# Substitutions in a minibinder against an Actinomycetota nucleoside triphosphate pyrophosphatase

Target sequence: MTESHPRRRLVLASQSPARLNLLRQAGLDPEVIVSGVDEDAVTAPTPAELALALAEAKASVVAAKPEVKGALVIGCDSVLDLDGEALGKPADAEEATARWKAMRGRAGTLQTGHCVYDTATGRYTSATASTVVHFGEPSDEEIAAYVASGEPLYVAGAFTLDGRSAPFIDGIDGDHGNVIGISLPLVRRLLAQLGVAITDLWTPRVP

Starting binder sequence: SNLPVVLAFTDEDGNEYMVLRFKGEDGKLYLLAIKKDPNGKYTVKLLALEEFEKEFGISVDEFKEKL

Computed backbone of the complex, before any changes:
Amino acid sequence: MTESHPRRRLVLASQSPARLNLLRQAGLDPEVIVSGVDEDAVTAPTPAELALALAEAKASVVAAKPEVKGALVIGCDSVLDLDGEALGKPADAEEATARWKAMRGRAGTLQTGHCVYDTATGRYTSATASTVVHFGEPSDEEIAAYVASGEPLYVAGAFTLDGRSAPFIDGIDGDHGNVIGISLPLVRRLLAQLGVAITDLWTPRVP
Amino acid sequence: SNLPVVLAFTDEDGNEYMVLRFKGEDGKLYLLAIKKDPNGKYTVKLLALEEFEKEFGISVDEFKEKL
């Protein structure tokens, strides 16, 4: 097949290596352009609305840059919703420890806001994907060891599904990509609302 | 155009604003104010319409046809 539409330029408005990796594993090749939005300066009525507002802000800031013309821009933001409280990255080891002691034995919801902005048409679509996380019951000593690793300081909710805290997660209800950083099924639906089939964004395979 | 921006302006201190409409889960309309300070740092506020009017001194009537 030598006749195909040119593949649309795809931009990820996120520094998250996990989001980039998930998109690449799905056959996509986004450029990364950092938004610079200060997440600590935003309030919203619910954690889901907070995540959505941040995703929209990140996509909009990046879409406004002169170098991003003719692109599809993905903005994305994740917060842990624990009984209606929005929990982002812990500020330090003390907060990470306190957070794990508060969440063990409980369920929380990973709220990930998604926004896809088409700079060629000025249209966008957005939604929040929600995934329930069932936290296990690590001992105080296991929490201390995990916090000492440094891993929880770099992730929303102070945990990873696919890293060192994996043994401390009893399960999830829903899309595991959404917990890691991005819901690929939701990205597909948002692209479709803009008239873009995600399969048109796949990189060519070498025979 | 289908741009989500309902208002753009620069304040007295040189902060540049881009304001988007945002529909909350409660069915209410909010404004997402994206501020770029003169150093290029971005901050964001999600405001109810009356909170926006109080904070910026701008009536939403000036752009209500985009809401």

The target is a nucleoside triphosphate pyrophosphatase from Actinomycetota, possibly a single domain of it. The site centers on a helical surface where the target's nonpolar Leu52, Ala53, Ala57 and Val61 lie alongside acidic Glu49 and Glu56. It also takes in the loop from Ser35 to Pro45 and strands bearing Tyr117, Arg123 and Tyr124. The 67-residue binder meets it with strands 2 to 4, its N-terminal loop and the loop after strand 2.

All structures and binding effects here are computed, and none has been tested experimentally. Each step makes one substitution in the best design so far.

## Step 1: F22M

Binder Phe22, on strand 2, rests against the target's Glu49, Leu52, Ala53 and Glu56. Methionine is expected to hurt binding, so Phe22 stays. The variant cannot be placed reliably on the target; a flexible chain may be a poor substitute for a flat ring.

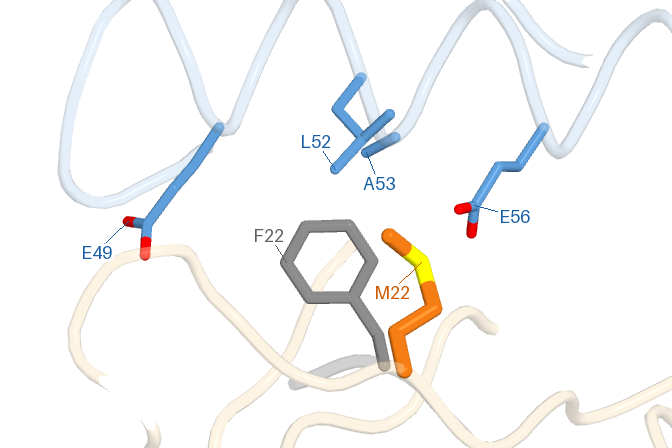
F22M, with the old side chain in gray, the new one in orange, and target Glu49, Leu52, Ala53 and Glu56 in blue. Dashes in these pictures mark polar contacts in a single prediction; the discussion ignores those that don't recur across predictions.

## Step 2: V44I

On strand 4, binder Val44 touches target Val42 and Ala57. Isoleucine is predicted to be neutral and is not kept. It retains these contacts and reaches target Ala53 and Leu54, suggesting room for an extra carbon but little reward for it.

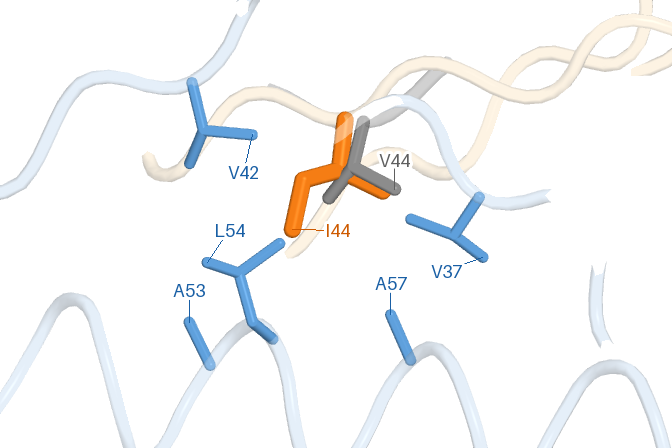
V44I among target Val42, Ala53, Leu54 and Ala57.

## Step 3: E25L

Binder Glu25, in the loop after strand 2, forms a backbone hydrogen bond to target Glu49 while holding its own negative charge close to that acid. With leucine, predicted affinity rises, and E25L is carried forward. Leu25 keeps the hydrogen bond and lies against target Ala48 and Glu49. Relief of charge repulsion probably contributes, along with the added nonpolar contact.

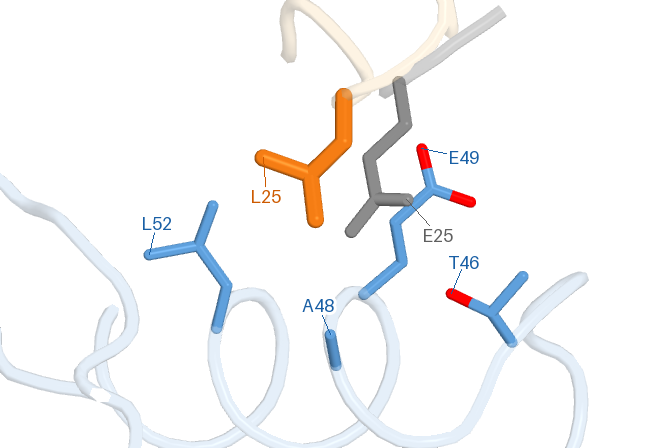
E25L beside target Ala48, Glu49 and Leu52.

## Step 4: F22L

Leucine replaces binder Phe22, which now contacts target Leu52, Ala53 and Glu56. The variant comes out far behind in the prediction and is dropped. Its binding geometry is uncertain, but together with methionine it suggests that hydrophobicity alone is insufficient here and that ring shape matters.

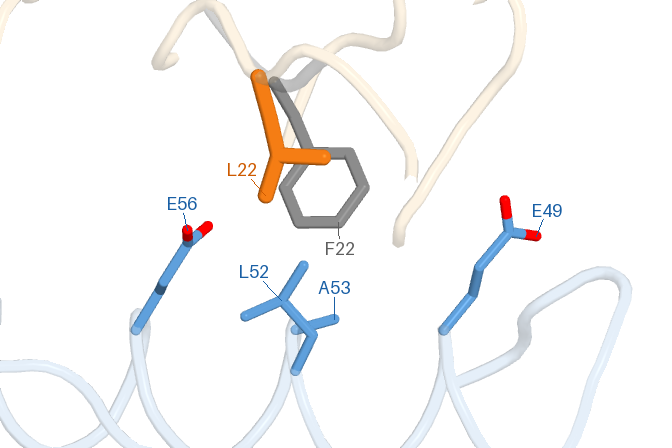
F22L near target Leu52, Ala53 and Glu56.

## Step 5: V44Q

Binder Val44, touching target Ala57 in the best design so far, becomes glutamine. This is predicted to be strongly deleterious, and valine remains. No dependable model of the complex emerges. Since isoleucine is tolerated, the likely problem is a polar amide in nonpolar surroundings.

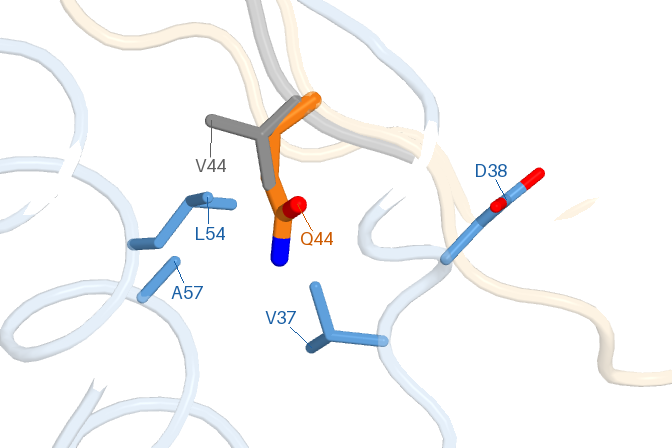
V44Q, superimposed on the earlier design's pose, with target Val37, Asp38, Leu54 and Ala57.

## Step 6: L32Q

On strand 3, binder Leu32 covers target Ala53. Predicted affinity falls with glutamine, so leucine is retained. The new contacts cannot be assigned with confidence. An alanine methyl group offers no hydrogen bond, so an amide would presumably shed water here without compensation.

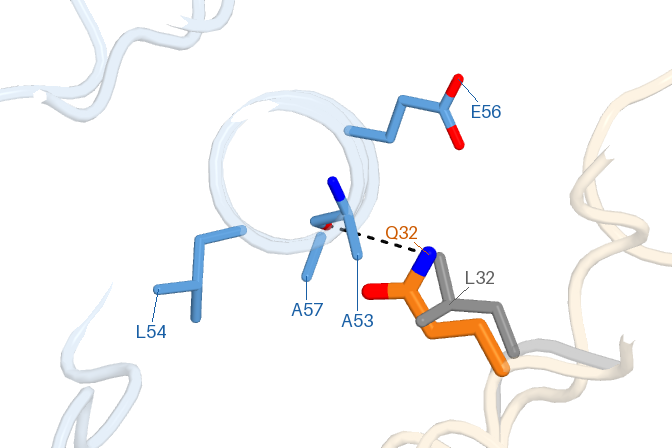
L32Q facing target Ala53, Leu54, Glu56 and Ala57.

## Step 7: I34N

Binder Ile34, further along strand 3, sits against target Ala57. Asparagine is expected to hurt binding greatly and is discarded. The prediction leaves the binder's placement unresolved. The smaller, polar residue probably disrupts the nonpolar face that covers the helix.

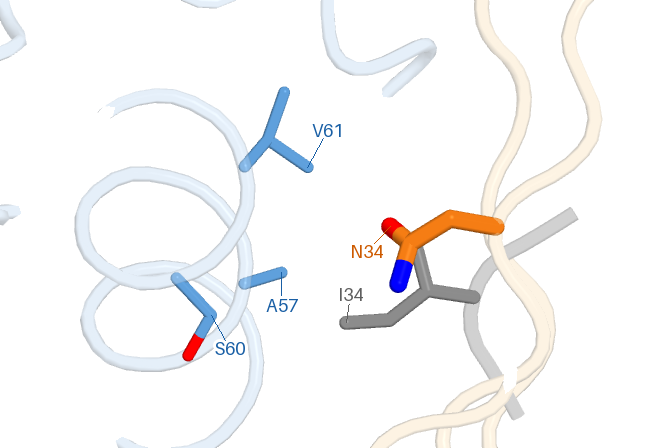
I34N opposite target Ala57, Ser60 and Val61.

## Step 8: L3A

In the N-terminal loop, binder Leu3 contacts target Ser60, Ala64 and Tyr117, with a backbone hydrogen bond to Tyr117. Alanine comes out about level in the prediction, and Leu3 stays. Ala3 makes no persistent contact with the target, so the leucine's interactions seem to add little in this design.

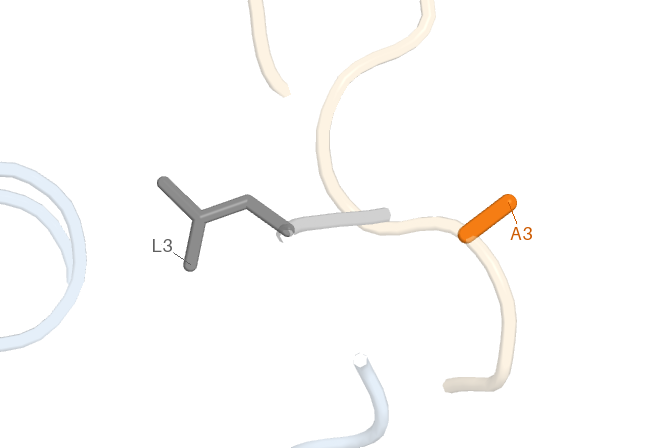
L3A, with the old binder overlaid on the new pose and no target residue near enough to draw.

## Step 9: Y42Q

Binder Tyr42, on strand 4, lies against target Gly36, Val37 and Val61, and its backbone hydrogen-bonds to that of Asp38. The glutamine variant is inferior by the score and is set aside. It has no trustworthy bound arrangement. Glutamine may lack the broad surface needed to span the target's loop and helix.

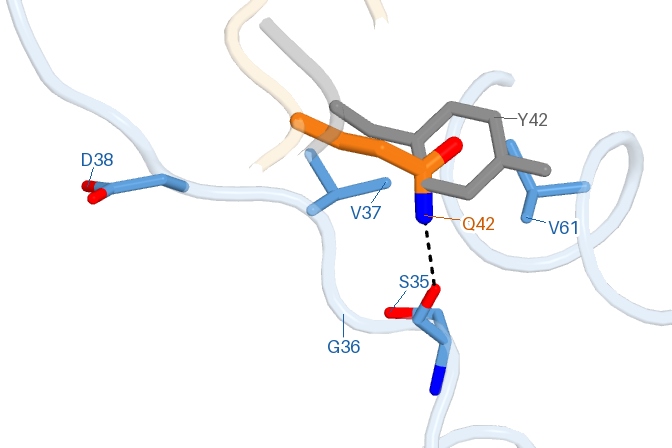
Y42Q with target Gly36, Val37, Asp38 and Val61.

## Step 10: T43L

The neighboring binder residue, Thr43, touches target Asp38. Leucine leaves predicted affinity essentially unchanged and is not adopted. It meets the same aspartate, apparently finding no useful nonpolar surface for its extra bulk.

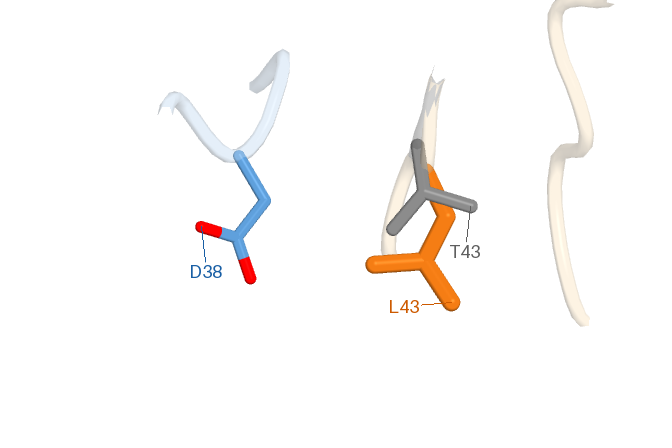
T43L next to target Asp38.

## Step 11: F22H

Histidine replaces binder Phe22 against target Leu52, Ala53 and Glu56. The variant comes out far ahead in the prediction, and F22H joins E25L.

His22 still touches target Leu52 and now hydrogen-bonds to Glu49 and Glu56. It probably suits this spot because it keeps the flat ring that methionine and leucine lack while offering polar nitrogens to the acids. Other shifts may also matter: binder Arg21 gains a backbone hydrogen bond to target Tyr124, while binder Tyr30 and Leu46 lose contact with target Pro45 and Ala44, respectively.

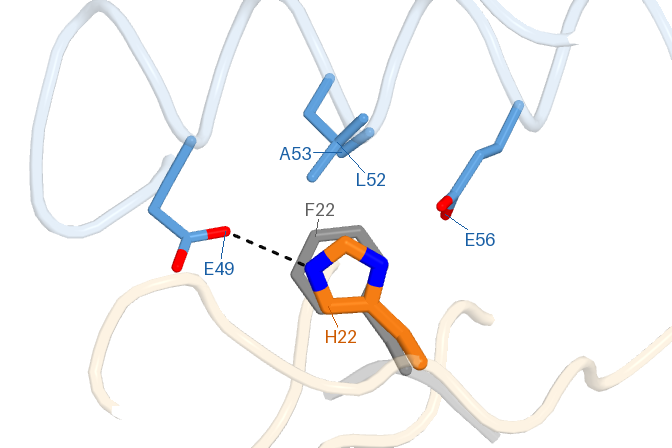
F22H with target Glu49, Leu52, Ala53 and Glu56.

## Step 12: P4F

Binder Pro4, in the N-terminal loop, touches target Tyr117, Gly122 and Tyr124. Phenylalanine is predicted to be strongly beneficial and enters the best design so far.

Phe4 retains the tyrosine contacts, extends to target Glu56, Ser60 and Cys115, and forms a hydrogen bond between its backbone and that of Gly122. Binder Asn2 gains hydrogen bonds to target Arg123 and the Tyr124 backbone, although the salt bridge from binder Lys41 to target Asp38 is lost. The ring likely fills space between the target's helix and strands. Removing proline also frees a backbone NH, which may help the loop settle.

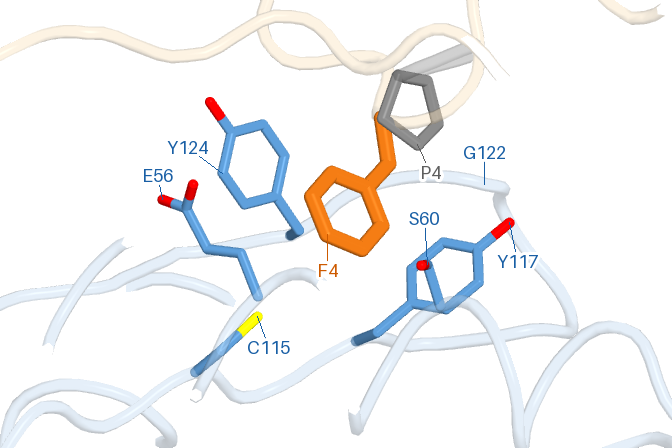
P4F among target Glu56, Ser60, Cys115, Tyr117, Gly122 and Tyr124.

## Step 13: L3A

With His22 and Phe4 in place, binder Leu3 contacts target Gly122. Alanine in this setting is expected to hurt, so leucine is kept. Ala3 only grazes target Tyr124, and the hydrogen bonds from binder Asn2 and Phe4 to the target disappear. Leu3 may now support a loop arrangement that is absent in step 8, which would explain why the same substitution fares differently.

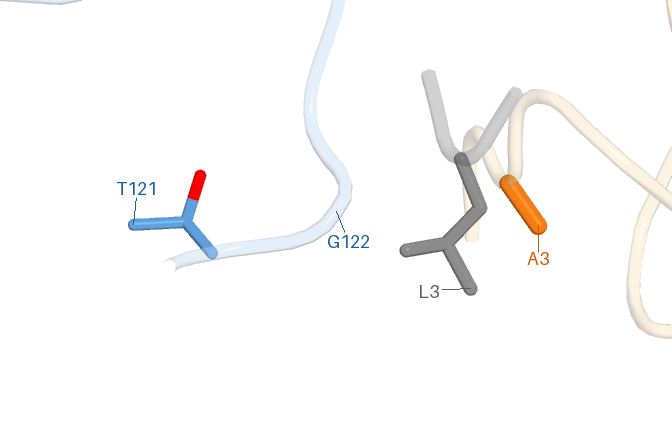
L3A near target Thr121 and Gly122.

## Step 14: F4M

Binder Phe4, nestled among target Glu56, Ser60, Cys115, Tyr117 and Tyr124, becomes methionine. Predicted affinity falls, and Phe4 stays. Met4 loses Ser60, Cys115 and the backbone bond to target Gly122, and binder Asn2 loses its hydrogen bonds to the target. The flexible chain seems to anchor the loop less well, and the return of binder Lys41's salt bridge does not compensate.

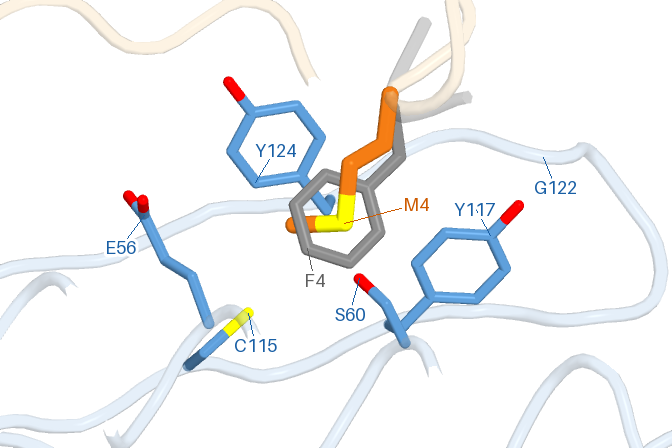
F4M with target Glu56, Ser60, Cys115, Tyr117 and Tyr124.

## Step 15: R21Y

Binder Arg21, on strand 2, hydrogen-bonds to target Tyr124 through both backbone and side chain. The tyrosine variant is far inferior by the score and is dropped. Tyr21 merely brushes Tyr124, binder Asn2 loses its bond to that residue's backbone, and binder Phe4 loses contact with target Glu56. Arginine's hydrogen bonds may help organize this whole edge of the interface.

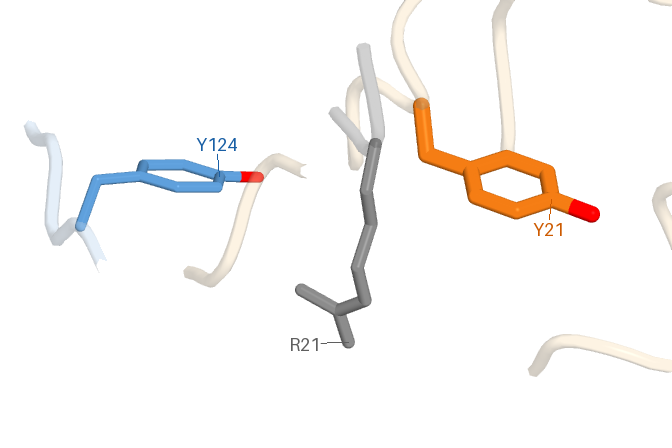
R21Y beside target Tyr124.

## Step 16: F4A

Alanine removes the binder's Phe4 ring from between the target's helix and its Cys115, Tyr117 and Tyr124. The substitution is predicted to be deleterious and is not kept. Ala4 preserves the tyrosine contacts and the backbone bond to target Gly122, but no longer reaches Glu56, Ser60 or Cys115. Binder Asn2 again loses its hydrogen bonds. This suggests that the ring contributes something beyond the removal of proline.

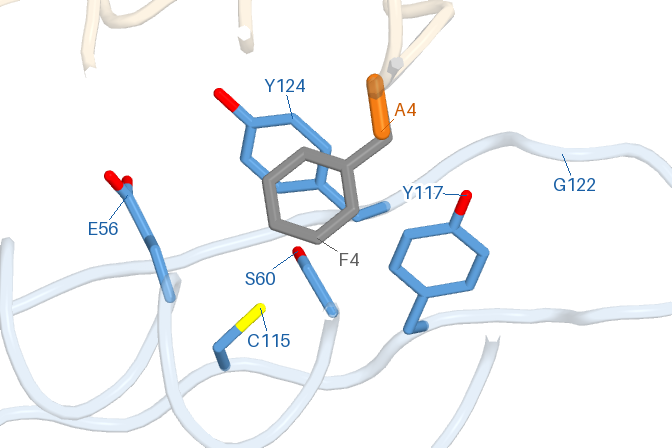
F4A with target Ser60, Cys115, Tyr117, Gly122 and Tyr124.

## Final design: P4F+F22H+E25L

The best design overall comes from step 12. It is far ahead of the start in the prediction, and its interface is modeled with confidence.

Final binder sequence: SNLFVVLAFTDEDGNEYMVLRHKGLDGKLYLLAIKKDPNGKYTVKLLALEEFEKEFGISVDEFKEKL

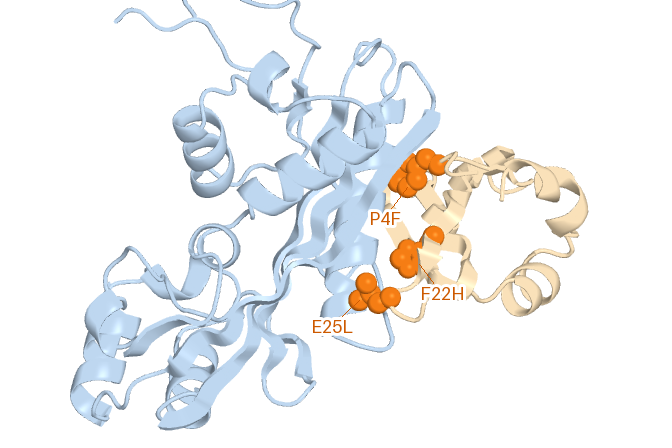
The final complex, with the target in pale blue, the binder in pale orange and the P4F+F22H+E25L side chains as orange spheres.

## What the target wants from a binder

At the target's acidic Glu49 and Glu56, the predictions favor a hydrogen-bonding ring, histidine, at binder position 22, and leucine over a negative charge at 25. Methionine and leucine are disfavored at 22.

Between the target's helix and its Tyr117 and Tyr124, they favor a large aromatic at binder position 4, with phenylalanine preferred to proline, methionine or alanine. In that setting, binder Leu3 and Arg21 are best retained. Binder Asn2 also supplies modeled hydrogen bonds, though no substitution tests it directly.

Over target Ala53, Ala57, Val61 and the adjoining loop, the predictions favor aliphatic side chains at binder positions 32, 34 and 44, and tyrosine at 42. Polar amides on this face are expected to weaken binding, while the larger nonpolar residues tried at 43 and 44 bring no predicted gain.